The target was an isomerase from Streptomyces termitum, and the sequence used may be one domain of it. The binder was an antibody Fv, with each chain numbered sequentially from its first residue.

Target sequence: MPQIAVDHSAPLDRRGFALALHALLAEATGVPAAACTTRFRRVEEAFTGTGTAERAVAHVDIVLRYGRHDDAKRRISKAVLALLRGHLAPPGDARLSVEIRDFENSYVEG

Starting heavy and light chains: VH: QVQLQQSGAELMKPGASVKISCKATGYTDDINFEEWVKQRPGHGLEWIGEIDIDDGYTNYNEKFKGKATFTADTSSNTAYMQLSSLTSEDSAVYYCARFPTLVIEKNSYWGQGTSVTVSS VL: DIKMTQSPSSMYASLGERVTITCKASQDIKRSLSWFQQKPGKSPKTLIYRGSTLADGVPSRFSGSGSGQDYSLTISSLEYEDMGIYYCLQTWGQPWTFGSGTKLEIK

Backbone model:
Amino acid sequence: MPQIAVDHSAPLDRRGFALALHALLAEATGVPAAACTTRFRRVEEAFTGTGTAERAVAHVDIVLRYGRHDDAKRRISKAVLALLRGHLAPPGDARLSVEIRDFENSYVEG
Amino acid sequence: QVQLQQSGAELMKPGASVKISCKATGYTDDINFEEWVKQRPGHGLEWIGEIDIDDGYTNYNEKFKGKATFTADTSSNTAYMQLSSLTSEDSAVYYCARFPTLVIEKNSYWGQGTSVTVSS
Amino acid sequence: DIKMTQSPSSMYASLGERVTITCKASQDIKRSLSWFQQKPGKSPKTLIYRGSTLADGVPSRFSGSGSGQDYSLTISSLEYEDMGIYYCLQTWGQPWTFGSGTKLEIK
């Protein structure tokens, strides 16, 4: 089941993003949207680049059960990045990033 | 609607290099991969590789490594393919294209094709 | 590399006839398969993507079906304008690979 974590200090339409993200992943992976879990974690402080000023950030970490080819993961990541940018509330110059990884064989659900 | 406009036909000598351009207009998607395809007369279609115009990321079909080189100009939304050390086997129509994938469910778009003829 | 085995390589059919072209992948491609039509001297045109979704502007007489390794393109009632070469393409795993093509000719 897809597991998503969002670390952010940038203001974000959390619910709107999560719903749209789950729909995107369902279309891209064939896994039902209902199987996706997104957790939001507020970043208290972030330093980027020179470290002289706090800058808004948002990072999306997506873990999928099936090992996809790198080209597919890159395409999904780019689509999610665009989606994330469109859900900044208000829009702004935040540093955004997305990564997709596969679950390790040790992954279990309860 | 994306439109893909390729550069014109090329008549080349063996051993030369040629550079084909593909300009995308009407682009509205955030995913900007340009695919390259070879079609020889009487043969099928072969995928050469792709370039992400946004950052220059490339992935080549191993068969074409050393033959084809992709570059892009992000500001003009133009991709380029250079074919090196031309032989008669490189005589073909070359297409740039954008394909539907599981992630990108949009219409495909094909350029009009660029004929490369290598004469000896 | 994922091999696409397309059949038949060529066929003749009559106007109004139901036509079926098949592609078999060497592995499960998760319906990441498109069908293209190419008329002489023209660029290919997408007919079907994701195995069964009809591309915009394509007549409803075209349909795609299949899953896993086995896929079909069907023309329910052949029209004169449908003459050309048909290709499948898998976009599940790079390198992207095409079927060898099916030349469709009208009697």

No laboratory binding data enter this account; the structures and the effects on binding were all computed.

## Variant 1: heavy T28D/Y57H/T101L

With heavy T28D/Y57H/T101L, the predicted hold of the binder on the target loosened greatly, and the parent was retained. In the parent, heavy Y57 (CDR-H2) packed against target R74 and heavy T101 (CDR-H3) against target R75, while heavy T28 (CDR-H1) made no lasting contact. The model could not place the mutated binder reliably, so no new contacts could be read. The contacts therefore do not explain the loss, and the three mutations cannot be separated here.

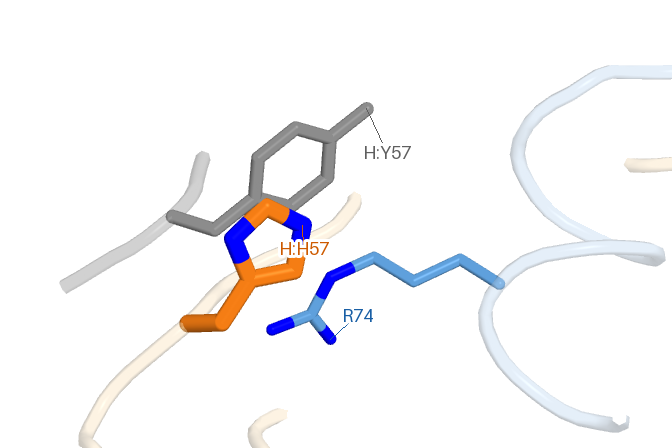
Close-up of heavy Y57H near target R74, with the old side chain in gray, the new one in orange and the target in blue. Each close-up shows one of several predicted models, with close polar atoms joined by dashes; the text goes by what most predictions agree on, which may be fewer bonds.

## Variant 2: heavy D55L/I104E and light Q94P

When heavy D55L/I104E and light Q94P were introduced into the parent, binding to the target was predicted to be much weaker, and the parent stood. Heavy D55 (CDR-H2) had formed a salt bridge with target R74, and light Q94 (CDR-L3) had packed against target D71. Heavy I104 (CDR-H3) had no steady partner. The variant gave no dependable pose. Leucine cannot replace the charge of D55, which may have contributed, but the shares of the three mutations remained unknown.

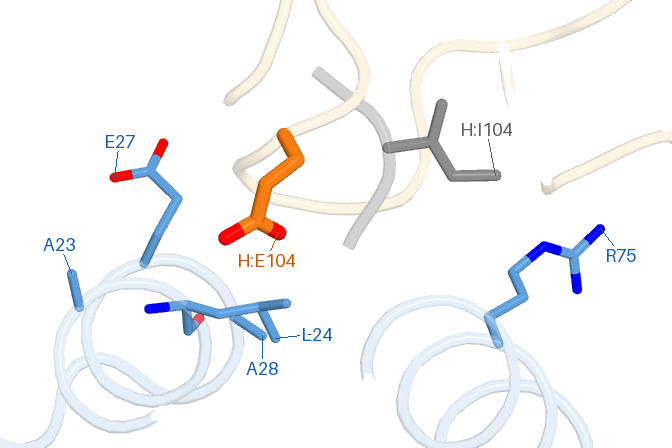
Close-up of heavy I104E, laid onto the earlier design's pose, near target A23, L24, E27, A28 and R75.

## Variant 3: heavy D30F/D52Y/D55V

The heavy D30F/D52Y/D55V mutations were predicted to compromise affinity for the target severely, so the parent was kept. All three removed an acid. Heavy D52 (CDR-H2) had bridged target R74 and K78, heavy D55 (CDR-H2) had bridged R74, and heavy D30 (CDR-H1) had packed against target A82. Again no trustworthy pose emerged. A likely reason is that the basic residues R74 and K78 lost negative partners, although the variant did not show which substitution mattered most.

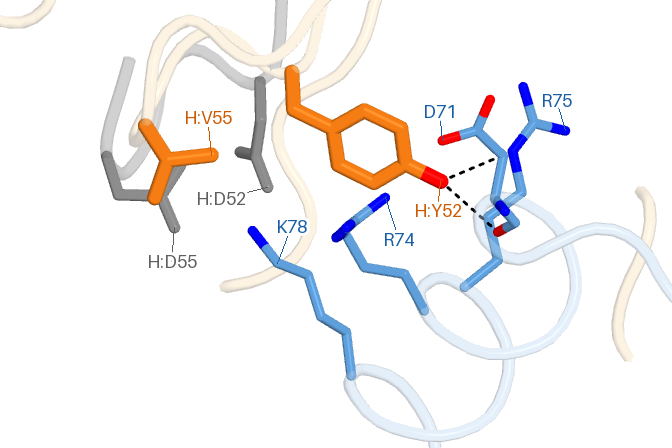
Close-up of heavy D52Y and D55V near target D71, R74, R75 and K78.

## Variant 4: heavy D29R and light G93D/Q94I

With heavy D29R and light G93D/Q94I in the binder, its engagement with the target was predicted to be enhanced, and this variant became the parent. Light D93 (CDR-L3) formed a salt bridge with target R68, where glycine had only brushed H69. Light I94 touched target D71 more lightly than Q94 had. Heavy R29 (CDR-H1), previously an aspartate without a partner, came close to target R85, a like charge. Elsewhere, heavy L102 gained packing on target E27 and A28, and heavy N59 on D71, while heavy F33 lost R74. The new acid opposite R68 may have helped, but the mutations were not tested singly.

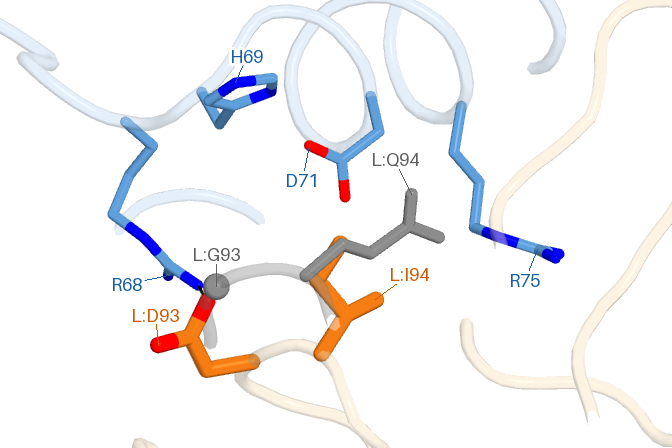
Close-up of light G93D and Q94I near target R68, H69, D71 and R75.

## Variant 5: light W92D

With light W92D, the predicted hold of the binder on the target loosened, and the parent was unchanged. Light W92 (CDR-L3) had packed against target R68 and hydrogen bonded to it through its own backbone. D92 made no steady contact. Two salt bridges also disappeared, heavy E105 with target R75 and light D93 with target R68. The small acid probably could not replace the broad aromatic surface that tryptophan had laid against R68.

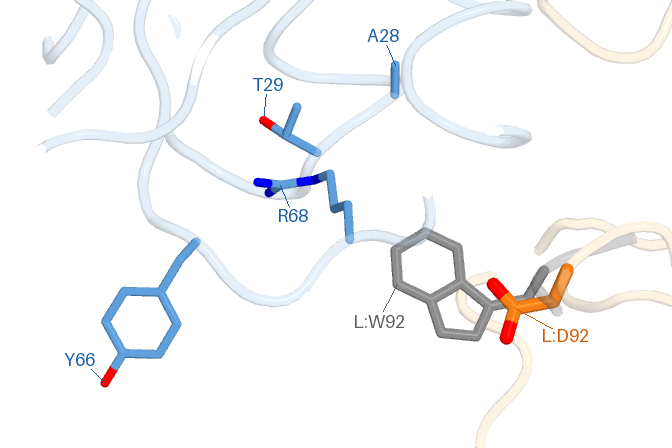
Close-up of light W92D near target A28, T29, Y66 and R68.

## Variant 6: heavy R29Q/V103E and light S32W

When heavy R29Q/V103E and light S32W were introduced into the parent, binding to the target was predicted to improve, and the variant became the new parent. Heavy Q29 (CDR-H1) no longer placed a positive charge near target R85. Light W32 (CDR-L1) packed against target A28, where serine had made no steady contact. Heavy E103 (CDR-H3) kept the backbone hydrogen bond to target E27 but replaced valine's packing with a nearby like charge. Light T91 gained a backbone hydrogen bond to target R68, while light D93 lost its salt bridge there and heavy N59 its packing on D71. Relief of repulsion and added aromatic surface may have outweighed the E103 clash of charge, but no single mutation can be credited.

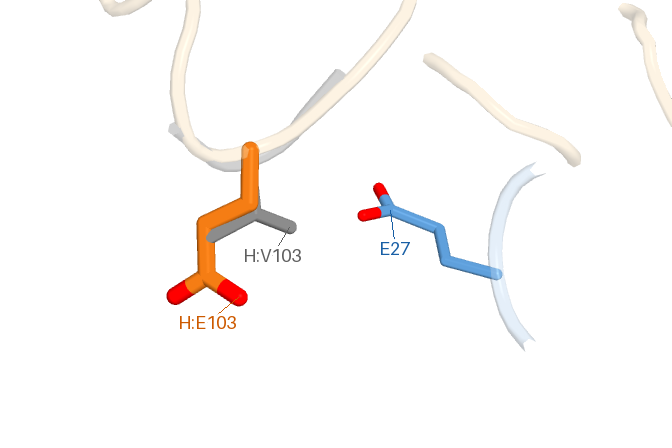
Close-up of heavy V103E near target E27.

## Variant 7: heavy T101A

The heavy T101A mutation was predicted to compromise affinity for the target, and the parent was retained. Heavy T101 (CDR-H3) had hydrogen bonded to target R75, whereas A101 made only slight contact with it. Light I94 also lost its packing on target D71, and light W96 its packing on R75. Alanine was probably too small, and without a polar group, to replace what threonine had offered R75.

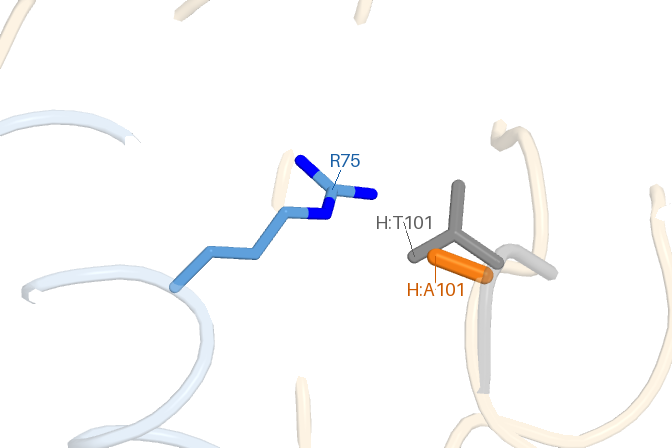
Close-up of heavy T101A near target R75.

## Variant 8: heavy E50D

With heavy E50D in the binder, its engagement with the target was predicted to be preserved, with no clear difference, and the parent was not replaced. Heavy E50 (CDR-H2) had formed a salt bridge with target R75, and D50 formed one too. The separate salt bridge from heavy E105 to R75 was lost, without a visible cost. The likeliest reason for the neutral result is that aspartate carries the same negative charge as glutamate.

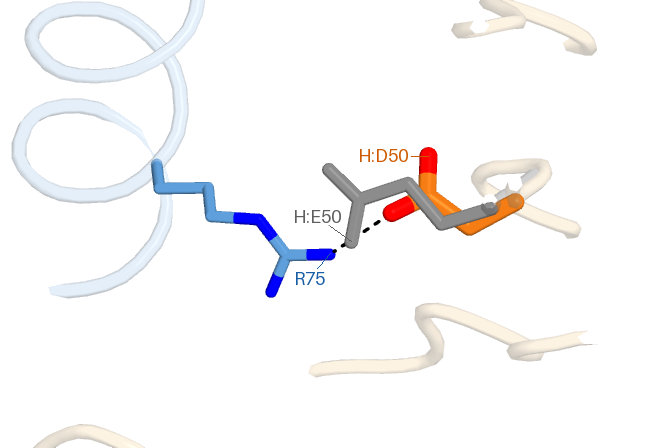
Close-up of heavy E50D near target R75.

## Variant 9: heavy Y57F and light Y49K/W32Y

With heavy Y57F and light Y49K/W32Y, the predicted hold of the binder on the target loosened greatly, and the parent stood. Heavy F57 (CDR-H2) still packed against target R74. Light Y32 (CDR-L1) exchanged tryptophan's packing on target A28 for a side-chain hydrogen bond to A28's backbone. Light K49 (framework) lost the faint contact that tyrosine had made with target E27. Heavy I31, L102 and I104 lost packing on target A82, E27 and L83 respectively, while heavy E50 came near D71, a like charge. Heavy F33 and D52 gained packing on R74 and K78. Reduced nonpolar contact may have contributed, but the listed changes do not fully account for so large a loss.

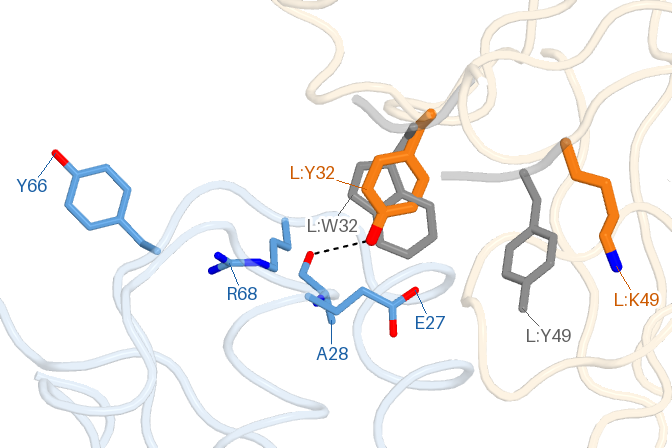
Close-up of light W32Y and Y49K near target E27, A28, Y66 and R68.

## Variant 10: heavy T101L

When heavy T101L was introduced into the parent, binding to the target was predicted to improve, and the variant became the new parent. Heavy T101 (CDR-H3) had hydrogen bonded to target R75; L101 packed against that residue instead. Light D93 also gained a hydrogen bond to target H69. Leucine's larger nonpolar side chain probably covered more of the carbon portion of R75, which would also fit the poor result with alanine. Because this mutation stood alone, the predicted gain belonged to it, at least in this parent.

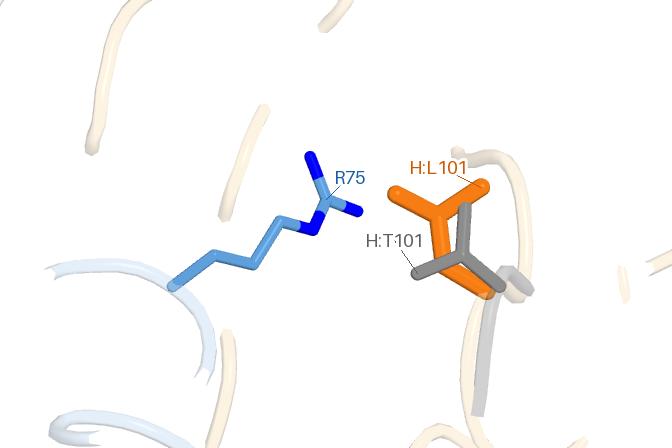
Close-up of heavy T101L near target R75.

## Variant 11: heavy E34I

The heavy E34I mutation was predicted to spare affinity for the target, with no clear change, and the parent was kept. Heavy E34 lies in CDR-H1, but neither the glutamate nor the isoleucine made a steady contact with the target. Distance from the target probably explains why even a swap from a charged to a nonpolar side chain had so little effect.

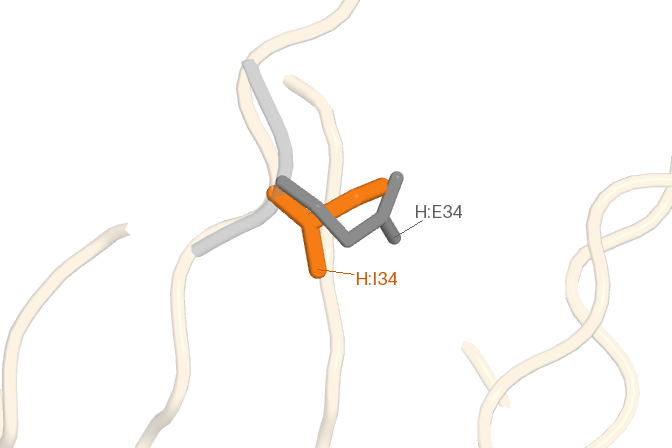
Close-up of heavy E34I, with no target residue close enough to be drawn.

## Variant 12: heavy Y57H

With heavy Y57H in the binder, its engagement with the target was predicted to be essentially preserved, and the parent was not replaced. Heavy H57 (CDR-H2) packed against target R74, as Y57 had. Heavy N59 gained packing on target D71, while heavy D30 lost its packing on A82. Histidine is also aromatic, which may be why it served about as well against R74.

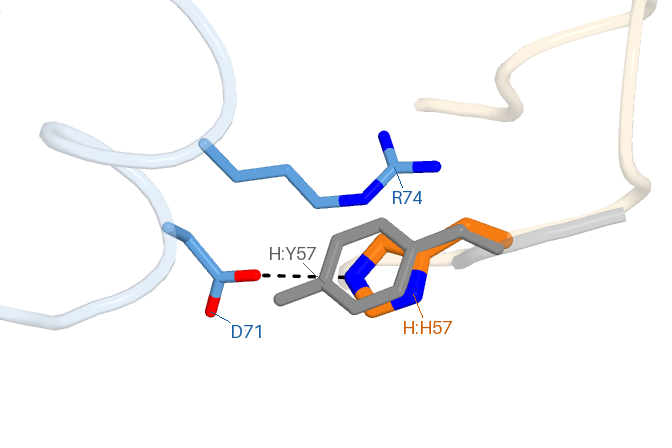
Close-up of heavy Y57H near target D71 and R74.

## Variant 13: heavy E105H

With heavy E105H, the predicted hold of the binder on the target loosened greatly, and the parent was retained. Heavy E105 (CDR-H3) had formed a salt bridge with target R75, while H105 made no steady contact. Heavy I104 also lost its packing on target A82. Histidine lacks the negative charge that suits an arginine, a probable part of the cause. It may not be the whole cause, since E50D had lost the same salt bridge without a predicted penalty.

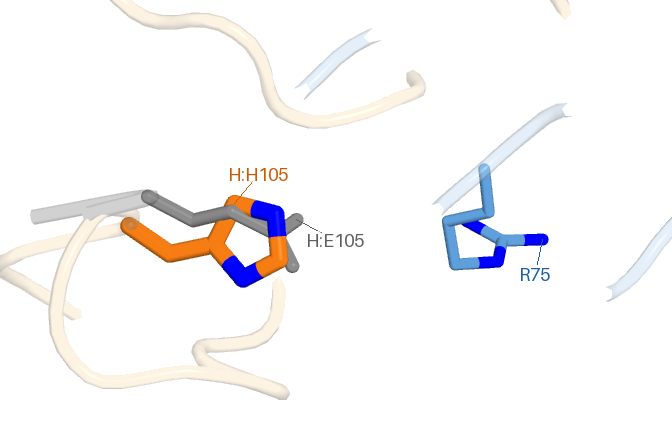
Close-up of heavy E105H near target R75.

## Variant 14: heavy D30Y/D55A/I104M

When heavy D30Y/D55A/I104M was introduced into the parent, binding to the target was predicted to weaken, and the parent stood. Heavy Y30 (CDR-H1) packed against target A79 and A82, one more residue than D30 had reached. Heavy A55 (CDR-H2) barely met target R74, its former salt-bridge partner. Heavy M104 (CDR-H3) packed against target L24 and A79, giving up A82 and L83. Heavy I31 lost A82, and heavy D52 gained packing on K78. Loss of the charge opposite R74 may have outweighed the added contact from Y30, though the mutations were not separated.

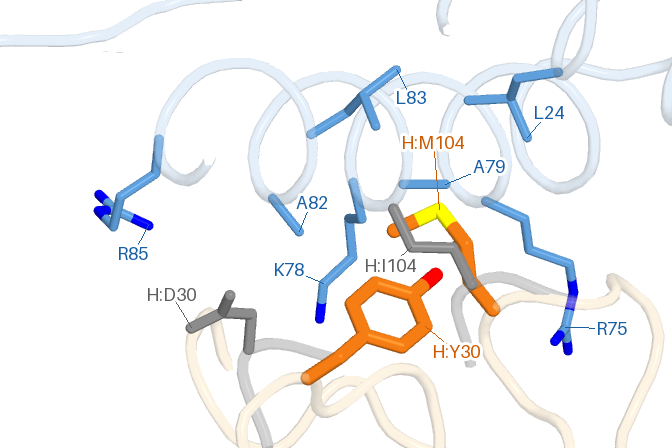
Close-up of heavy D30Y and I104M near target L24, R75, K78, A79, A82, L83 and R85.

## Variant 15: heavy I31V/F33L/Y57R

The heavy I31V/F33L/Y57R mutations were predicted to compromise affinity for the target, and the parent was kept. Heavy V31 (CDR-H1) packed against target K78 and A79 but no longer A82. Heavy L33 (CDR-H1) kept the contacts of F33 with target R75 and K78. Heavy R57 (CDR-H2) still packed against target R74, but now brought a like charge beside it. Heavy D52 and N59 gained packing on K78 and D71. Repulsion between R57 and R74 is a plausible cause, although the smaller side chains at 31 and 33 could also have contributed.

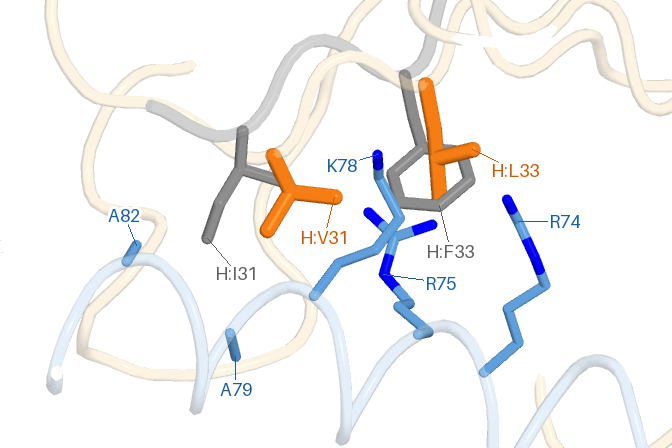
Close-up of heavy I31V and F33L near target R74, R75, K78, A79 and A82.

## The best design

The best design was the parent set by heavy T101L, predicted to bind far better than the start. It carried heavy D29Q/T101L/V103E and light S32W/G93D/Q94I.

Final heavy and light chains: VH: QVQLQQSGAELMKPGASVKISCKATGYTQDINFEEWVKQRPGHGLEWIGEIDIDDGYTNYNEKFKGKATFTADTSSNTAYMQLSSLTSEDSAVYYCARFPLLEIEKNSYWGQGTSVTVSS VL: DIKMTQSPSSMYASLGERVTITCKASQDIKRWLSWFQQKPGKSPKTLIYRGSTLADGVPSRFSGSGSGQDYSLTISSLEYEDMGIYYCLQTWDIPWTFGSGTKLEIK

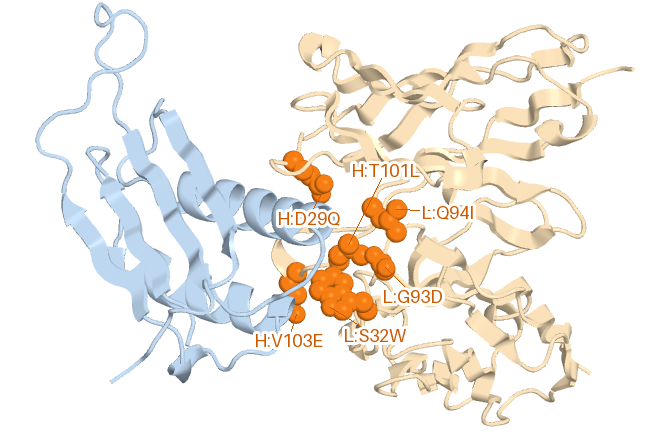
The whole final complex, with the target in pale blue, the binder in pale orange and the side chains that differ from the start as orange spheres.

## What this target wants from a binder

The predictions favored an acidic heavy chain facing the target's basic helix residues R74, R75 and K78. In the final model, heavy E35, E50, D52, D54, D55 and E105 all formed salt bridges there. Position 50 accepted either acid. Removing the acid at 105 was costly on its own; removing those at 52 and 55 was costly only in combinations, so their separate worth is less certain.

Heavy 57 suited an aromatic ring over R74: tyrosine and histidine scored alike, while arginine appeared only in a weakened combination. Heavy 101 favored a larger nonpolar side chain against R75, with leucine predicted better than threonine and alanine worse. Nonpolar side chains at heavy 31 and 104 met A79 and A82, and their replacements appeared only in weaker combinations.

On the light chain, W92 was favored against R68. W32 against A28 and D93 near R68 and H69 both arrived in improved combinations, so their individual value remains unproven. The same holds for heavy E103, which sits near E27 despite the like charge.

The predictions advise against giving up acids that face the arginines and lysine, placing positive charge beside R74, shrinking position 101, or replacing W92 with a small acid. Heavy 34, out of the target's reach, offered little to gain or lose in the one change tried.